Researcher: The target is a bacterial YCII-related domain-containing protein: MKYVLMFVDTEEYAKELEALSPAELEDVYQRVNQWFIDHAAKIRNSGSKLQGASSATTVRLDGPEPVTTDGPFMEGKEVISGFTEIEVENLDEALRMVKTWPACPVVEIRPVES

The starting nanobody, numbered sequentially, is: QVQLVESGGGLVQVGGSLRLSCVVSGSIAFINTMGWYRQAPGKRREMVADITSSGTTDYAGSVKGRFTISRDNAKKTSYLQMNNVKPEDTGVYYCRLAWWFDYWGQGTQVTVSS

Backbone model:
């Protein structure tokens, strides 16, 4: 089964990252890289780390003409900060994988429509 | 530990050519975008060229038509072919990986002389 993992930052986590020394931040980078190495066989799309929500542009297409606005489609304290696509047997396997994630405090596991 | 090692810098005459190489060493889960940046004395580091894993390229306007970026995915290497160099091309050239995190090389000096 395929899932998208959505990595989510909180305000508290963003502040923690800003307070890290360069050496501490490098350690976070190494742990994340290692997590991807450890699960590489299950990764189907390596994904991307995203910029902050303030860089987003939202287009609404539910009216007679498109409407473009600055900012994310939903304003909130939890912000999607990255994604990857995995393929595993079931949700239990996805949970075991995600529980070892070493960085942002929230990960949403979303099944891919098939 | 992931390291980026640039080579091929040096002295080149105006109108001449130079080829820069960047090799990625160490364990990294994925290599998506590879790029070259440069910094002249007293200036900010600026983008020169990017190349995605699929081979899509992008160039700064000041180098378009003169520089060519390429990559060899099997060797984890990017190349910057610099043709018809100008005095304005003088600076330190940095290799970059852009995926989950930014990784940077230590830089290689290019000096264009008349």
């Amino acid at each position: 089964m395929k899932y998208v993992l959505m990595f989510v930052d909180t305000e508290e986590y963003a502040k923690e990252l800003e307070a890290l020394s360069p050496a501490e931040l490098e350690d976070v980078y190494q742990r994340v890289n290692q997590w991807f190495i450890d699960h590489a066989a299950k990764i189907r799309n390596s994904g991307s780390k995203l910029q902050g929500a303030s860089s987003a542009t939202t287009v609404r297409l539910d009216g007679p003409e498109p409407v473009t606005t600055d900012g994310p489609f939903m304003e909130g304290k939890e912000v999607i900060s990255g994604f990857t696509e995995i393929e595993v047997e079931n949700l239990d396997e996805a949970l075991r994988m995600v529980k070892t994630w070493p960085a942002c405090p929230v990960v949403e596991i979303r099944p891919v429509e098939s | 530990q992931v390291q980026l090692v640039e080579s091929g810098g040096g002295l080149v005459q105006v109108g001449g050519s130079l080829r820069l190489s960047c090799v990625v060493s160490g364990s990294i889960a994925f290599i998506n975008t590879m790029g070259w940046y440069r910094q002249a004395p007293g200036k900010r580091r600026e983008m020169v060229a990017d190349i995605t894993s699929s081979g899509t390229t992008d160039y700064a306007g000041s180098v378009k038509g003169r520089f060519t970026i390429s990559r060899d995915n099997a060797k984890k290497t990017s190349y910057l072919q610099m043709n018809n160099v100008k005095p304005e091309d003088t600076g330190v050239y940095y290799c970059r990986l852009a995926w989950w995190f930014d990784y940077w090389g230590q830089g290689t000096q290019v000096t264009v002389s008349s």

Modeller: Every structure and outcome here comes from comparing computed models of the interface, with nothing measured.

Researcher: Evaluate W100→I in the binder's CDR3: better binder, worse binder, or equivalent?

Modeller: A worse binder, as predicted. W100 nestles against target F7, V32, F36, S48, K49, G82, F83 and W101. Isoleucine keeps only F36 and K49, and binder W99 loses its hydrogen bond to the backbone of target G47. Isoleucine seems too small for this largely hydrophobic pocket.

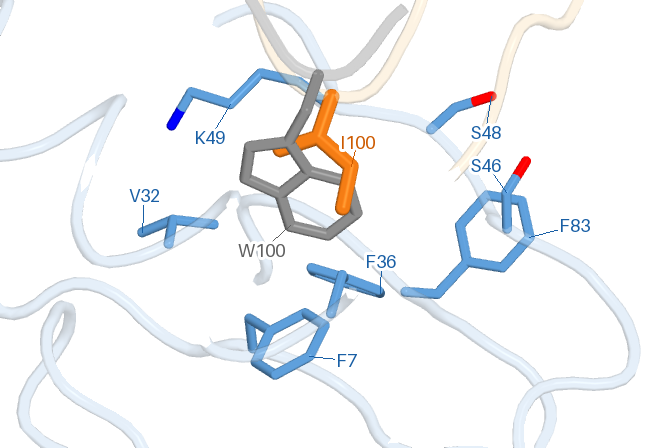
W100→I is shown near target F7, V32, F36 and K49, with the old side chain gray, the new one orange and target residues blue. Throughout, dashed lines are the polar contacts of just the one model drawn; the text follows the consensus of the predictions, so the two can differ.

Researcher: Estimate whether N32→D in CDR1 improves, impairs, or maintains binding.

Modeller: It likely maintains predicted binding, and the reference, our best design so far, stays unchanged. Asparagine hydrogen-bonds to target S46, while aspartate makes no lasting contact, so that bond appears dispensable.

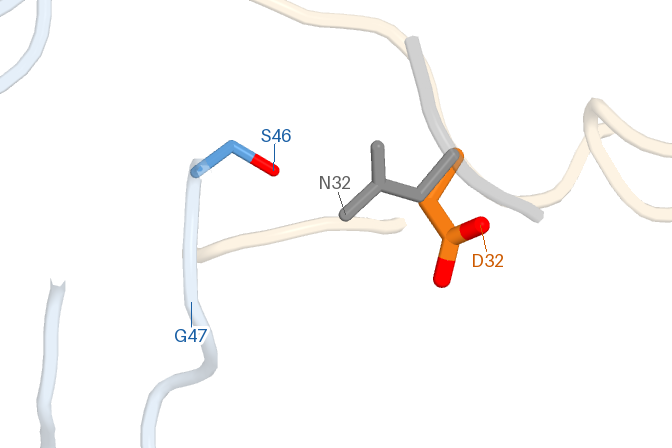
N32→D is shown beside target S46 and G47.

Researcher: Should I28→L in CDR1 be considered a downgrade from the reference?

Modeller: Yes, a predicted downgrade. I28 only grazes target N33 and I37, yet with leucine the binder cannot be placed reliably. Such light contacts do not explain the loss.

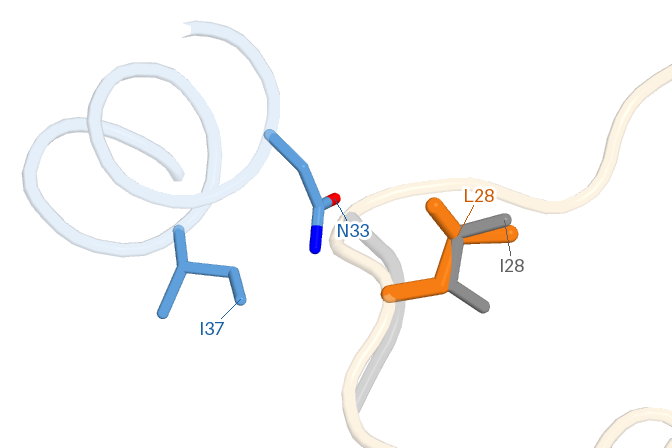
I28→L is shown beside target N33 and I37.

Researcher: Evaluate A29→Y in CDR1, T56→S in CDR2, and A98→S and F101→G in CDR3 together: better, worse, or equivalent?

Modeller: A better binder in the model, and the new reference. Binder Y29 keeps alanine's backbone hydrogen bond to target N33 and its packing against F36 and I37, while the larger ring also reaches A40, I43 and S46. Binder F30 gives up its contacts with that patch. Positions 56 and 98 stay off the target.

Binder F101 lay against target Y29 and V32, whereas glycine just brushes Y29 and K49. Meanwhile, binder Q1 gains packing against target Q30, the V2 backbone hydrogen-bonds to that same residue, and binder Y103 bonds to the backbone of target Y29. This trial alone cannot credit any one swap.

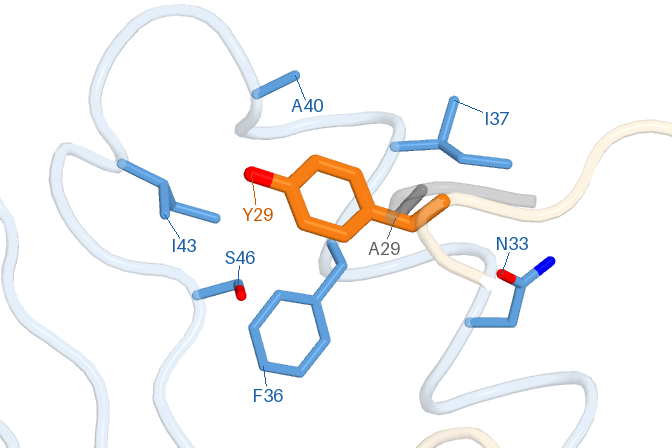
A29→Y is shown with target N33, F36, I37, A40, I43 and S46.

Researcher: Estimate whether reverting just that CDR1 swap, Y29→A, improves, impairs, or maintains binding.

Modeller: It likely impairs modelled binding. Alanine retains only the bond to target N33 and packing against F36. Binder F30 returns to target F36 and S46 without making up the difference. The tyrosine therefore contributes in its own right, probably by covering more hydrophobic surface.

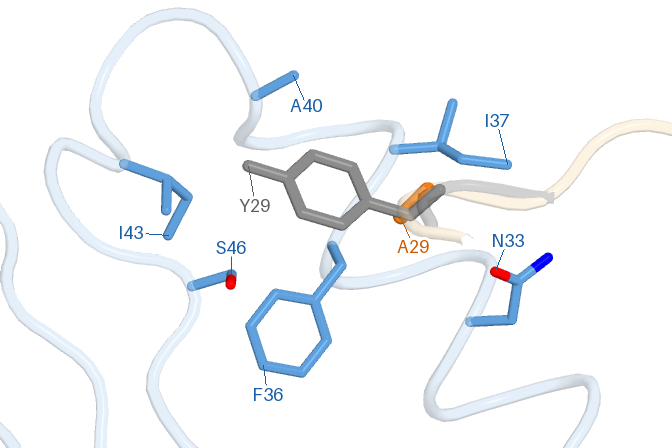
Y29→A is shown with target F36, I37, A40 and I43.

Researcher: Would Y103→Q in CDR3 count as a downgrade?

Modeller: Yes, a large predicted downgrade. Y103 rests against target Y29 and Q30 and hydrogen-bonds to the former's backbone. With glutamine, no dependable pose emerges. Glutamine can form hydrogen bonds too, so the ring's shape and reach may be what matters.

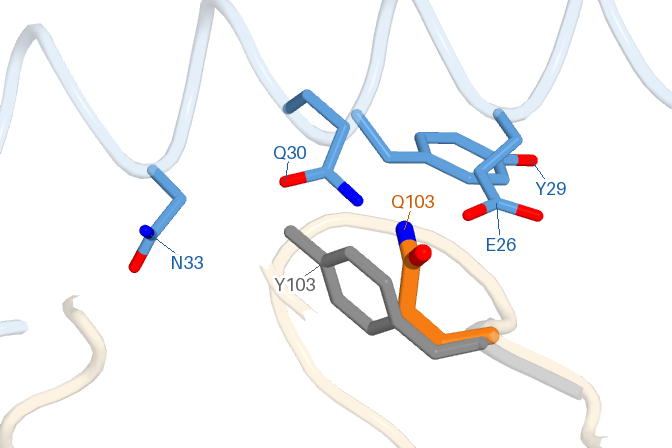
Y103→Q is overlaid on the earlier pose near target E26, Y29, Q30 and N33.

Researcher: Evaluate the binder swaps I28→L, Y29→L, N32→G and G101→L together: better, worse, or equivalent?

Modeller: A far worse binder, by prediction. The reference has broad packing from binder Y29, light contacts from I28 and G101, and nothing steady from N32. The variant's placement is too uncertain to read contacts from. I28→L already hurt alone, but the blame here cannot be divided.

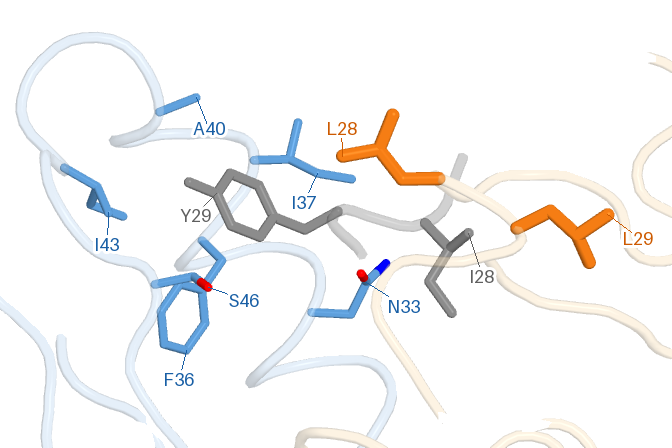
Y29→L and I28→L are overlaid on the earlier pose near target N33, F36 and I37.

Researcher: Estimate whether G101→A alone improves, impairs, or maintains binding.

Modeller: It likely impairs predicted binding severely. Glycine skims target Y29 and K49, while alanine presses against Y29. That added contact does not explain the drop. The starting design accommodated phenylalanine here, so perhaps it is the present loop arrangement that needs glycine's flexibility.

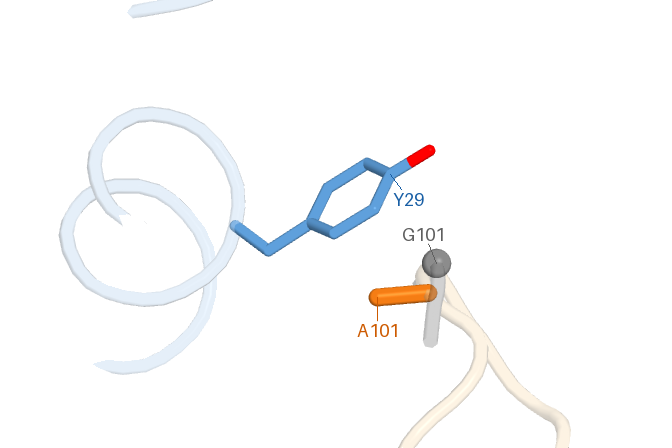
G101→A is shown beside target Y29.

Researcher: Is the combination of S27→A, I28→F, D102→E and Y103→A a downgrade?

Modeller: Yes, a steep computed downgrade. In the reference, the S27 backbone bonds to target N33, Y103 engages target Y29 and Q30, and I28 and D102 make glancing contacts. The variant has no trustworthy pose. Losing the Y103 ring is a plausible cause, though this trial does not isolate it.

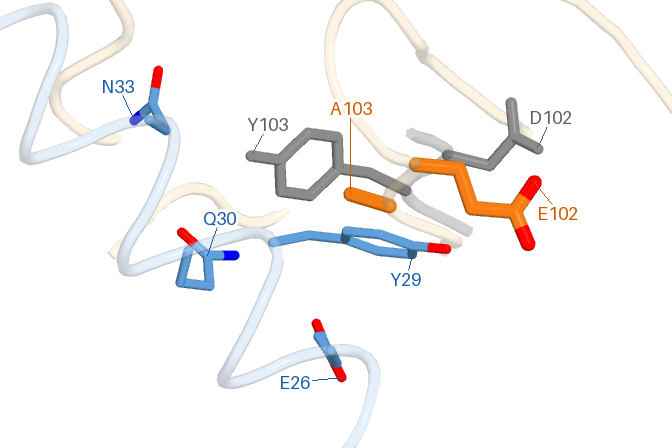
Y103→A and D102→E are shown with target E26, Y29, Q30 and N33.

Researcher: Evaluate D102→Q in CDR3: better, worse, or equivalent?

Modeller: A better binder in the prediction, so it becomes the reference. Both side chains merely graze target Y29, leaving the gain unexplained by contacts. Removing a negative charge might help near a target helix that carries E26.

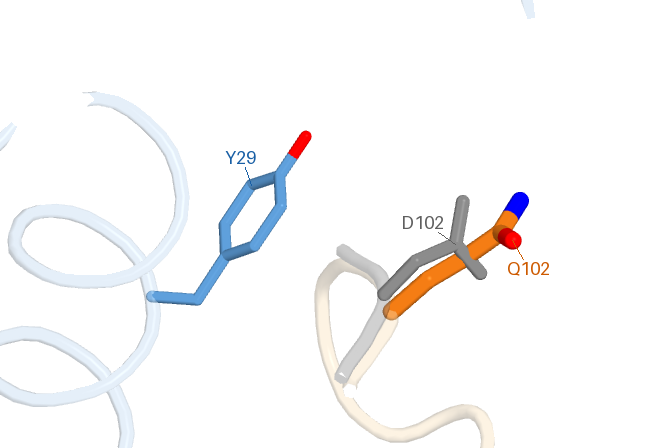
D102→Q is shown beside target Y29.

Researcher: Estimate whether the binder swaps S27→P, I28→F, Y29→E and Y103→T together improve, impair, or maintain binding.

Modeller: They likely impair modelled binding greatly. The pose shifts, taking these CDR1 residues away from target N33. P27 meets target A40 and A41, and F28 meets A40, I43 and S46. E29 trades tyrosine's broad packing for a salt bridge and backbone hydrogen bond with target R44, but sits near the like-charged E87. T103 touches target N33 instead of E26, Y29 and Q30, and the binder's N-terminus lets go of Q30. The new contacts appear to be poor substitutes.

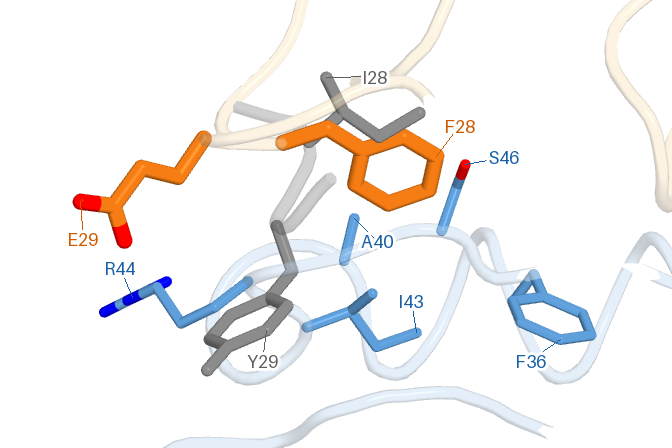
Y29→E and I28→F are shown near target A40, I43, R44 and S46, with the old binder overlaid on the new pose.

Researcher: Should a binder with S27→R, Y29→I, W100→Y and Y103→M be considered a downgrade?

Modeller: Yes, a large one in the model. The swaps alter the residue whose backbone bonds to target N33 at position 27, along with the aromatics covering target I37, the F7 pocket and Y29. No reliable placement remains, so their separate effects are unknown.

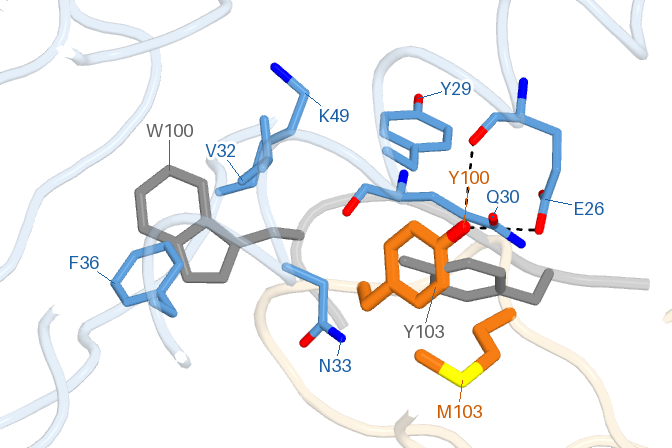
W100→Y and Y103→M are shown with target Y29, Q30, V32, F36 and K49.

Researcher: Evaluate W100→I on the current reference: better, worse, or equivalent?

Modeller: A far worse predicted binder. Isoleucine reaches target V32, F36 and K49 but loses F7, S48, G82, F83 and W101. The gains elsewhere apparently cannot replace a filled pocket.

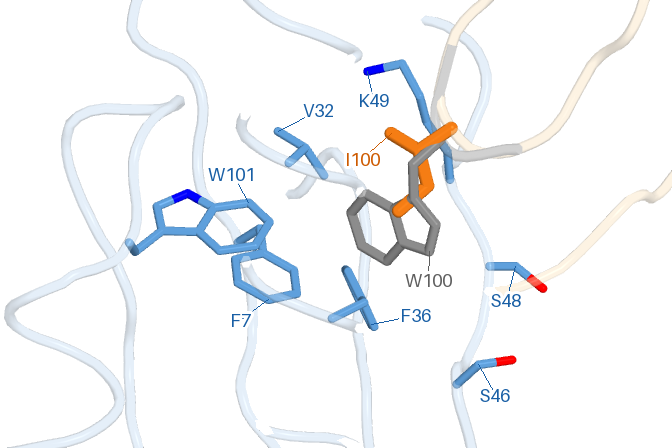
W100→I is shown with target F7, V32, F36, K49 and W101.

Researcher: Estimate whether F30→N in CDR1 improves, impairs, or maintains binding.

Modeller: It likely improves computed binding, giving a new reference. F30 has no lasting target contact by this point, and asparagine only brushes target S46. A polar residue may suit a spot where the ring has become idle, though the contacts do not establish why.

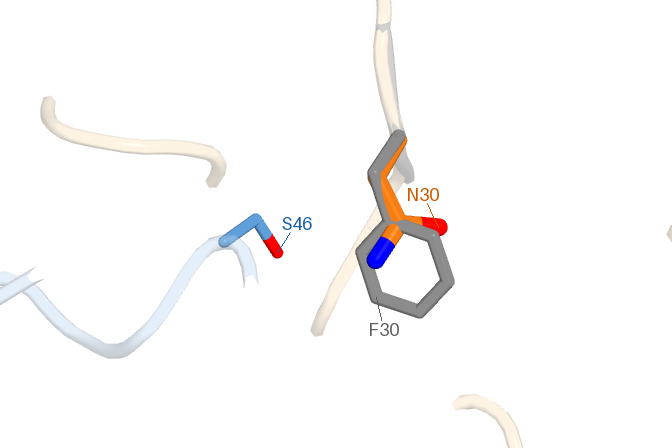
F30→N is shown beside target S46.

Researcher: Would the reversal Q102→D be a downgrade?

Modeller: Yes, a predicted downgrade. Glutamine grazes target Y29, and aspartate also grazes E26. Binder W99 loses its hydrogen bond to target N33, while W100 loses its bond to the S46 backbone and its packing against F83. Repulsion from E26 would fit the results in both directions.

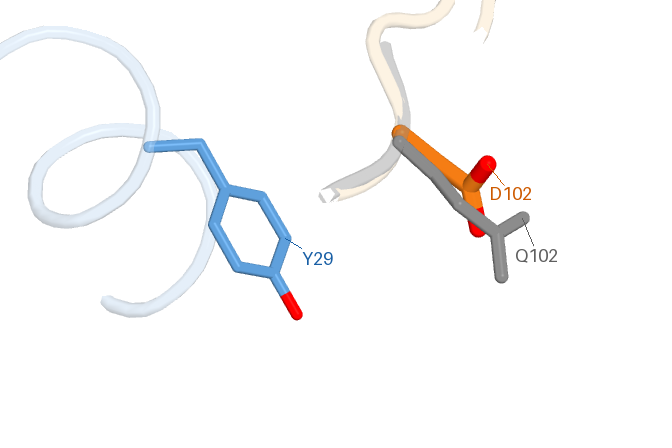
Q102→D is shown beside target Y29.

Researcher: Evaluate the binder swaps S27→N, Y29→F, G101→P and Y103→Q together: better, worse, or equivalent?

Modeller: A far worse binder as modelled, in a different pose. Positions 27 and 29 lose their backbone bonds to target N33: N27 just skims I37, and F29 has no steady contact. P101 leans on target Y29, and Q103 exchanges tyrosine's contacts for a hydrogen bond to target E26. Y103→Q was damaging alone, but the other swaps may contribute.

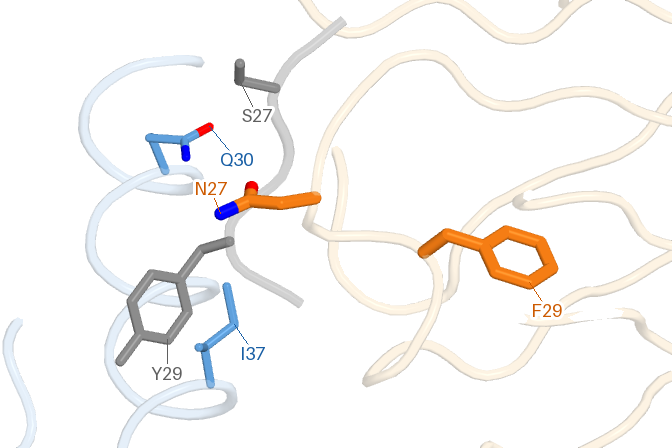
Y29→F and S27→N are shown near target Q30 and I37, with the old binder overlaid on the new pose.

Researcher: Which design is best overall?

Modeller: The one carrying A29→Y, F30→N, T56→S, A98→S, F101→G and D102→Q. It is predicted to bind far better than the start, with a confidently modelled interface.

Its sequence is: QVQLVESGGGLVQVGGSLRLSCVVSGSIYNINTMGWYRQAPGKRREMVADITSSGSTDYAGSVKGRFTISRDNAKKTSYLQMNNVKPEDTGVYYCRLSWWGQYWGQGTQVTVSS

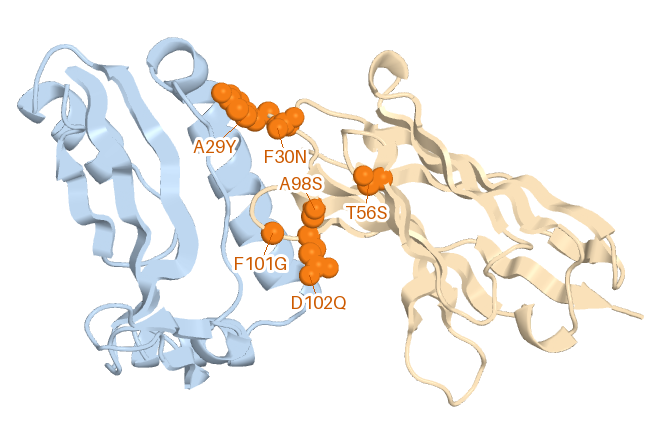
The final complex is shown with the target pale blue, the binder pale orange and side chains that differ from the start as orange spheres.

Researcher: What does this target want from a binder?

Modeller: The predictions favor large aromatic anchors. Binder W100 fills the pocket lined by target F7, V32, F36 and F83. Binder Y29 covers target F36, I37, A40, I43 and S46, and binder Y103 lies along target E26, Y29 and Q30. Around them, binder W99 and the backbones of S27 and Y29 hydrogen-bond to target N33, while framework Q1 and V2 hold target Q30.

In this arrangement, the predictions also favor isoleucine at binder position 28, polar asparagine at 30, glycine at 101 and neutral glutamine at 102, although these hardly touch the target. They argue against shrinking the aromatic anchors, putting leucine at 28, adding even a methyl group at 101, or restoring aspartate at 102.